Mutations in a minibinder against an ImmA/IrrE family metallo-endopeptidase

Target sequence: MGRAMGWSIRTVDPGSYTVADVFEGLERSHTLATVYPDEGERLAVIRGTKLVVSTEDMYGFVDDKEGSIYIGHNHLANGDRNTVYLDILHELVHIKQLKEGRNLYDTRYPYVDRPTEIEAYALVVEEARRLGMTEDKIAEYLFVEWASPEDHLRLCRRLGVNPEGRRRPAPPR

Starting binder sequence: MPTIYYLTEDGLKRIEVPDDEAEEVLEEFKEDPDVKVYAMLLDDDEDEDKKRVLVTFLNRNGNPVIQIMTLKDFLHFASKLQ

Backbone model:
């Protein structure tokens, strides 16, 4: 599955690694090519970013103090392949944002309104379309349990994602 | 002293526990059916726009998962679960 998409997972075992130790082929993604246009810099980030495969169940996040990525071993091993791919790319966009001095946990903004999240999601939504994901699948990917249904819809609209069954145009005035 | 937030039917509570007891307290909350969500403060920094928490909650499948959030996002999430 991952090999057909030009990327693969080298290991799912819990441990402390670099991104390159765990994933193969991420440098060929349009997402990373956009945020790291120079291939040498792109490869250096993949080889130099710490990635912890945790024994705990989790999605993925960046520890902005360490500059490291965490991912749950069960999600890595058994998660939806497209979701895992989009997740690691999303976190690598956050690594670029950290290098630029951005605050990934800026409390001035709710999660779905935070500029760093909007920018990272915009890139991986484009990636999702290149993977052939339907609008419903992309909207599902954008859903997080800690955001309200209203927040989720606002994020989808901001990113141009139109979940099916939500086509209710206002009457003309 | 680690700070831990937890949500029960009586509302959101905050406690401070000794460093060497924090893991056991979190494990007790994980096993407690009355605790709906709980979080450990990751920062002692008094700057409110930098406070983060490590949250444990039940996902859509009923399985516990861990996530980092701003404290403000967590408080909003917890209020939604009440």
């Amino acid at each position: 599955m991952g090999r057909a998409m030009g990327w693969s997972i080298r290991t799912v075992d819990p441990g402390s690694y670099t991104v390159a130790d765990v994933f193969e082929g991420l440098e060929r993604s349009h997402t990373l090519a956009t945020v790291y246009p120079d291939e040498g810099e792109r490869l250096a980030v993949i080889r130099g970013t710490k990635l912890v495969v945790s024994t705990e169940d989790m999605y993925g996040f960046v520890d902005d103090k360490e500059g490291s990525i965490y991912i749950g071993h069960n999600h890595l091993a058994n998660g939806d392949r497209n979701t895992v791919y989009l997740d690691i790319l999303h976190e690598l966009v956050h690594i670029k944002q950290l290098k630029e001095g951005r605050n990934l946990y800026d409390t001035r903004y709710p999660y779905v309104d935070r500029p760093t999240e909007i920018e990272a999601y915009a890139l991986v939504v484009e990636e999702a379309r290149r993977l052939g994901m339907t609008e419903d699948k992309i909207a599902e990917y954008l859903f997080v349990e800690w955001a309200s249904p209203e927040d989720h819809l606002r994020l989808c609209r901001r990113l141009g994602v139109n979940p099916e069954g939500r086509r209710r145009p206002a009457p003309p005035r | 002293m680690p700070t831990i937030y937890y949500l029960t039917e009586d509302g959101l509570k905050r406690i401070e526990v000794p460093d060497d007891e924090a893991e056991e307290v979190l494990e007790e909350f994980k096993e407690d059916p009355d605790v709906k969500v709980y979080a450990m403060l990751l920062d002692d920094d008094e700057d409110e726009d930098k406070k983060r928490v490590l949250v444990t909650f039940l996902n859509r499948n009923g399985n516990p998962v861990i996530q980092i959030m701003t404290l403000k996002d967590f408080l909003h999430f917890a209020s939604k679960l009440q």

All structures, and every verdict on whether a mutation strengthens, weakens or maintains binding, are computed rather than measured.

1. The binder mutant E48Y/I66L/D73V alters a loop glutamate that grazes target T107, a strand isoleucine lying against target E56 and M58, and a helix aspartate that contacts target Y111 and forms a salt bridge with R114. It is a far poorer predicted binder than the starting design, which remains the incumbent. No reliable pose emerges. Valine cannot pair with R114, but the three effects are inseparable.

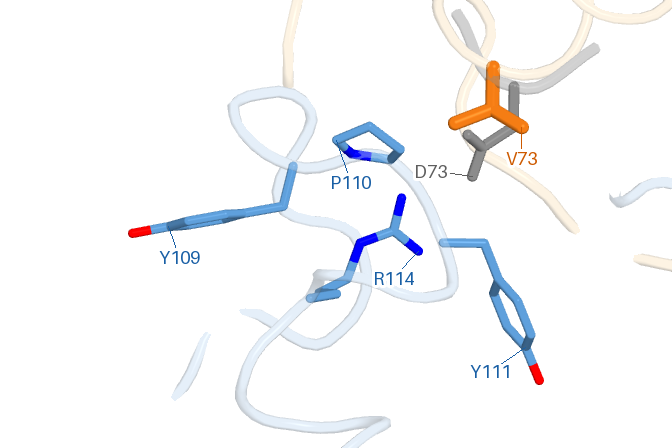
D73V overlaid on the earlier pose near target Y111 and R114, with the old side chain gray, the new one orange and target residues blue. Each close-up shows one of several predicted models, with close polar atoms joined by dashes; only those that persist from model to model count as bonds in the text.

2. N63K/K80R replaces a strand asparagine with no lasting target contact and a helix lysine that brushes target S148. Predicted binding is far better, and this mutant becomes the incumbent. K63 forms a salt bridge with target D57, while R80 rests on S148 and hydrogen-bonds to the backbone of target E145, W146 and A147. Arginine's broad guanidinium group plausibly suits this loop, though either mutation could contribute.

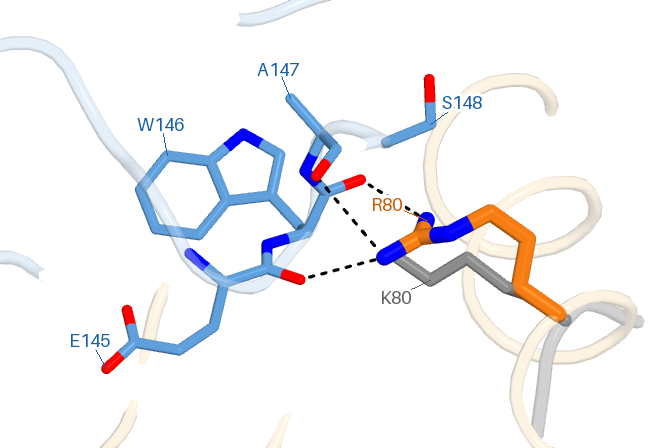
K80R beside target E145, W146, A147 and S148.

3. R60E/K63W changes a loop arginine at the fringe of target E140 and E145, along with the lysine paired with D57. The result is a much poorer predicted binder. Neither new residue holds a contact, and the pose moves. Removing two positive charges and adding a negative one probably suits this acidic surface badly.

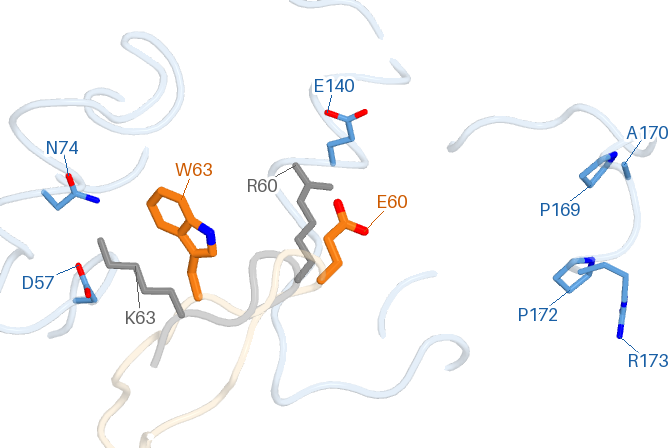
K63W and R60E with target residues including D57 and E140.

4. M69W/D73F/F77M replaces the strand methionine on target W146, the aspartate paired with R114, and the helix phenylalanine against target E145 and W146. This too is a far poorer predicted binder. It cannot be placed reliably on the target, so crowding around W146 and loss of the salt bridge are only possible explanations.

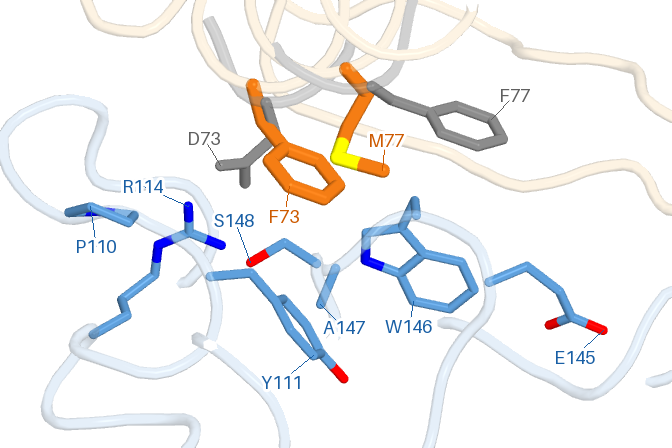
D73F and F77M overlaid on the earlier pose near target Y111, R114 and W146.

5. K63E reverses the charge of the lysine paired with target D57. Predicted binding is essentially unchanged, and the incumbent stays. E63 has no stable partner, so the salt bridge appears dispensable, which points to K80R as the likelier source of the gain in mutant 2. However, R80 here loses its bonds to E145 and A147 without evident cost, so not every bond it makes seems necessary.

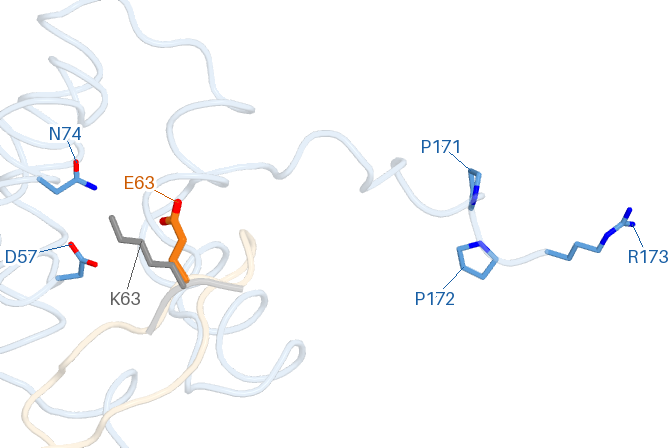
K63E with target residues including D57 and N74.

6. K50M/L54K/R80K alters a loop lysine just reaching target T107, a strand leucine just reaching target F61, and the arginine bonded to the target backbone. The mutant is a poorer predicted binder. M50 remains peripheral and K54 gains a salt bridge with target E56, but K80 only skims S148. The lost hydrogen bonds may matter, as may the new charge at position 54.

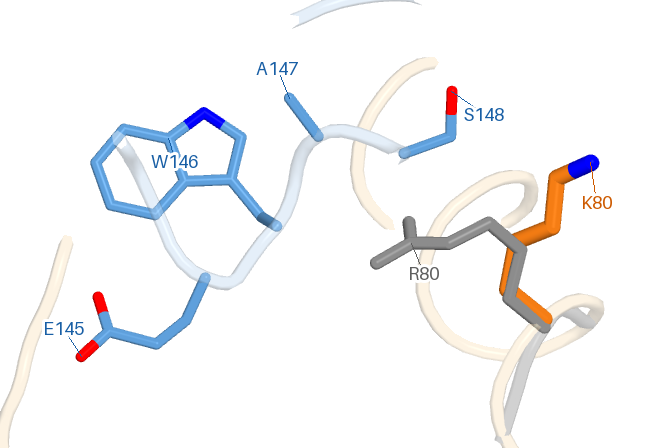
R80K beside target E145, W146, A147 and S148.

7. K50E/L54R/F57G changes the same two lightly engaged residues and removes a strand phenylalanine that lies against target E145 and W146. A far poorer predicted binder results. E50 and R54 hardly reach the target, and G57 loses contact. Glycine could both leave a gap beside W146 and loosen the strand, although the other mutations may share responsibility.

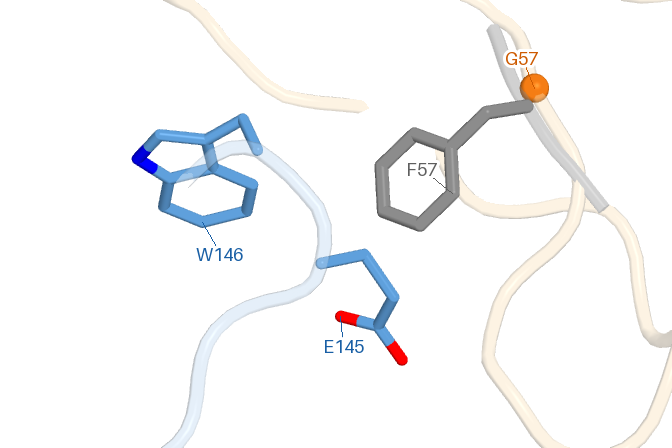
F57G beside target E145 and W146.

8. N61D/R80K combines a mutation at a loop asparagine lacking steady contacts with replacement of the backbone-bonding arginine. Again the predicted binder is poorer than the incumbent. D61 grazes target A170, while K80 rests on S148 without the hydrogen bonds. Two setbacks sharing R80K suggest a preference for arginine, though neither tests it alone.

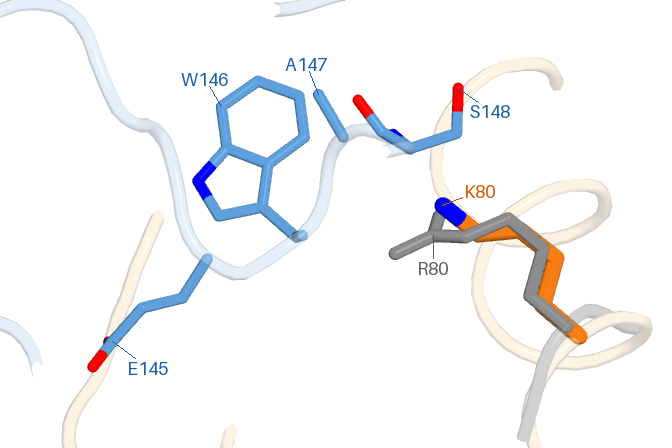
R80K with target E145 through S148.

9. T70P replaces a strand threonine that sits against target Y105 and T107. It is a better predicted binder and becomes the incumbent. Proline keeps both partners; elsewhere, binder R52 gains a salt bridge with target D63 and binder Q67 meets target F61, while binder D73 loses its bond to target Y111. The rigid ring may steady the backbone just before the helix while offering Y105 a nonpolar face.

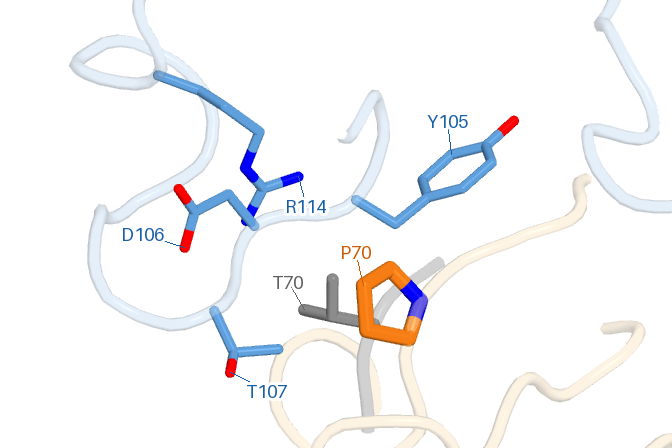
T70P near target Y105, T107 and R114.

10. R52S shortens a strand arginine that forms salt bridges with target D63 and D64 and lies along target K65. This single mutation gives a far poorer predicted binder. Serine holds none of these contacts, and the binder shifts. A long, positive side chain reaching both aspartates therefore seems to anchor the complex.

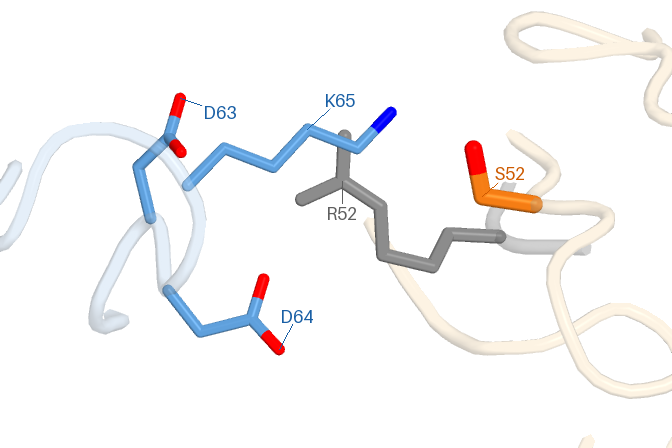
R52S facing target D63, D64 and K65.

11. V65A trims a strand valine resting on target D57. The mutant is about equal in predicted binding and is not adopted. Alanine still touches D57, suggesting that valine's extra methyl groups add little.

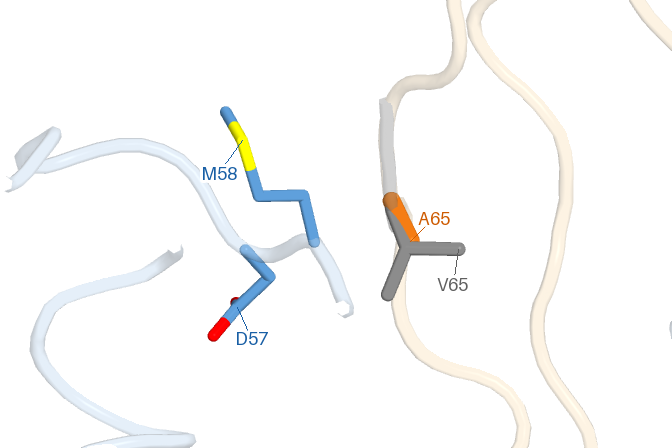
V65A beside target D57 and M58.

12. L54E puts an acid in place of the leucine at the edge of target F61. Predicted binding is far poorer. E54 lies near the like-charged target E56, and binder R52 loses its bridge to D63. Repulsion probably contributes, but the lysine and arginine mutants also fared badly, albeit with other mutations, so this site may simply prefer a nonpolar residue.

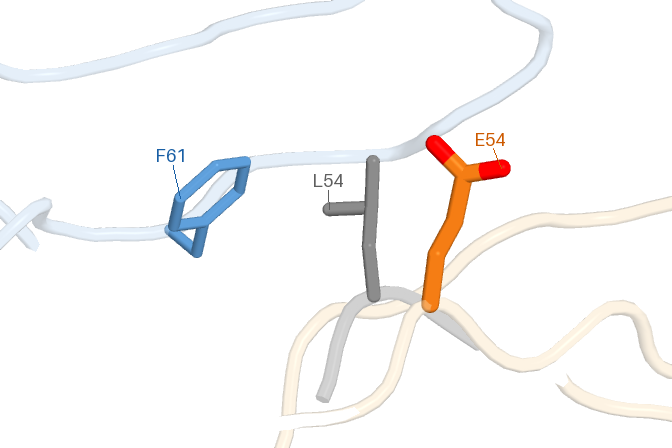
L54E near target F61.

13. D73E/F77Y lengthens the aspartate paired with target R114 and adds a hydroxyl to the ring against target E145 and W146. The pair makes a poorer predicted binder. E73 keeps the salt bridge, and Y77 keeps W146 but not E145. Such modest differences do not clearly explain the decline.

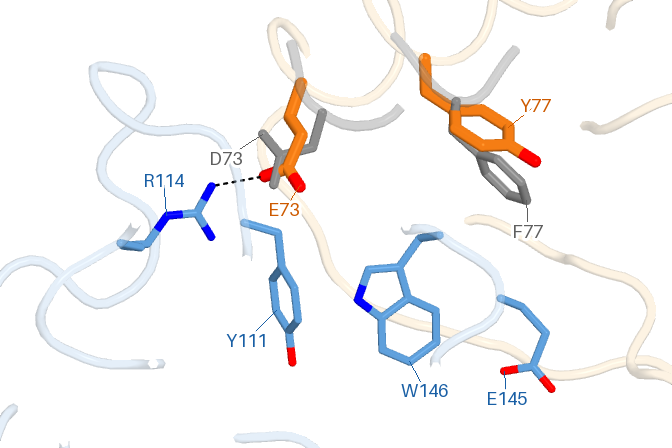
F77Y and D73E with target Y111, R114, E145 and W146.

14. V65M/I68L/F77Y changes the valine on target D57, a strand isoleucine against target F61 and Y105, and the phenylalanine on E145 and W146. This is a better predicted binder, and it becomes the incumbent. M65 extends across target D57, M58 and Y59, L68 adds target D63 to its contacts, and Y77 retains both partners. Broader packing may explain the gain, though no mutation is isolated. Tyrosine can evidently be accommodated, which casts some suspicion on D73E in mutant 13.

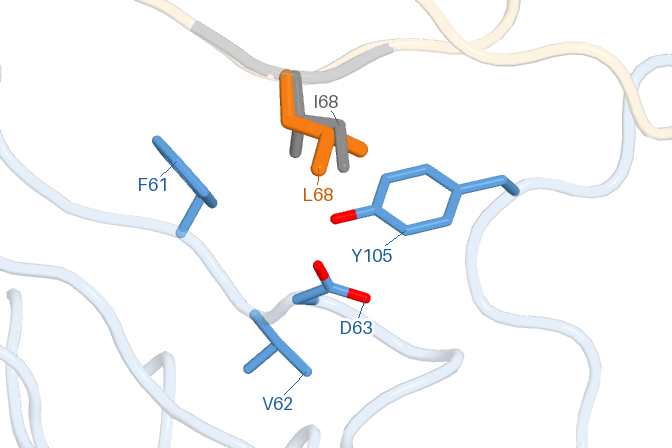
I68L among target F61, V62, D63 and Y105.

15. D49T/R60K/K63H replaces a loop aspartate hydrogen-bonded to target T107, the arginine now engaging target E140, F143 and E145, and the lysine paired with D57. Predicted binding is comparable, so the incumbent stands. T49 and K60 make only glancing contacts, while H63 hydrogen-bonds to D57. These positions seem tolerant, although a new bond from binder K72 to the T107 backbone may compensate.

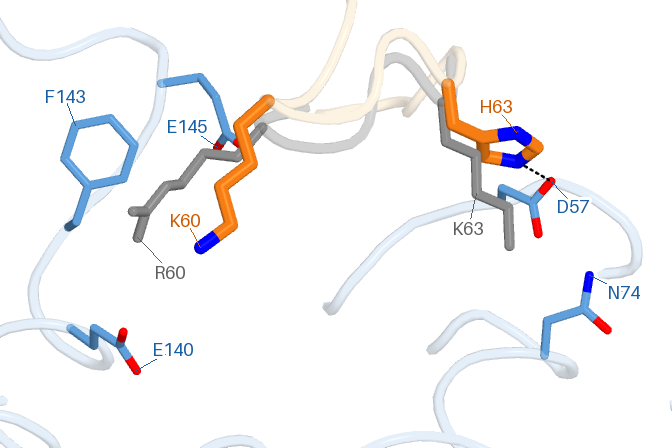
R60K and K63H with target D57, E140, F143 and E145.

The best design is mutant 14, which carries N63K/V65M/I68L/T70P/F77Y/K80R. It is a far better predicted binder than the starting design, and its interface is modelled with confidence.

Final binder sequence: MPTIYYLTEDGLKRIEVPDDEAEEVLEEFKEDPDVKVYAMLLDDDEDEDKKRVLVTFLNRNGKPMIQLMPLKDFLHYASRLQ

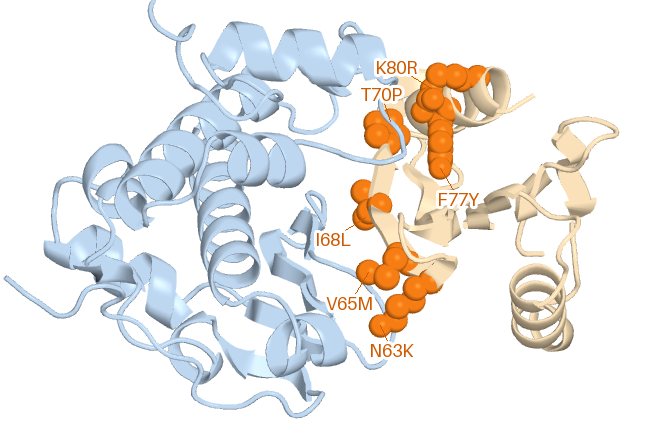
The final complex, with the target pale blue, the binder pale orange and side chains differing from the start as orange spheres.

The predictions favor a binder that combines well-placed arginines with nonpolar packing. Single mutations give the firmest support to binder R52, reaching target D63 and D64, to P70, against target Y105 and T107, and to keeping L54 rather than an acid near target E56. Combined mutations suggest arginine at binder position 80 for the target backbone from E145 to A147, aromatic rings at 57 and 77 against target W146, and a short acid at 73 opposite target R114.

In the best model, binder M65, I66 and L68 cover the target from E56 to D63, and binder M69 also meets W146, though their individual contributions are unresolved. Binder position 63 tolerates either charge, and 65 tolerates a small side chain. The predictions argue against shortening R52 or making position 54 acidic and, less directly, against any charge at 54, glycine at 57, an acid at 60 or a hydrophobic residue at 73.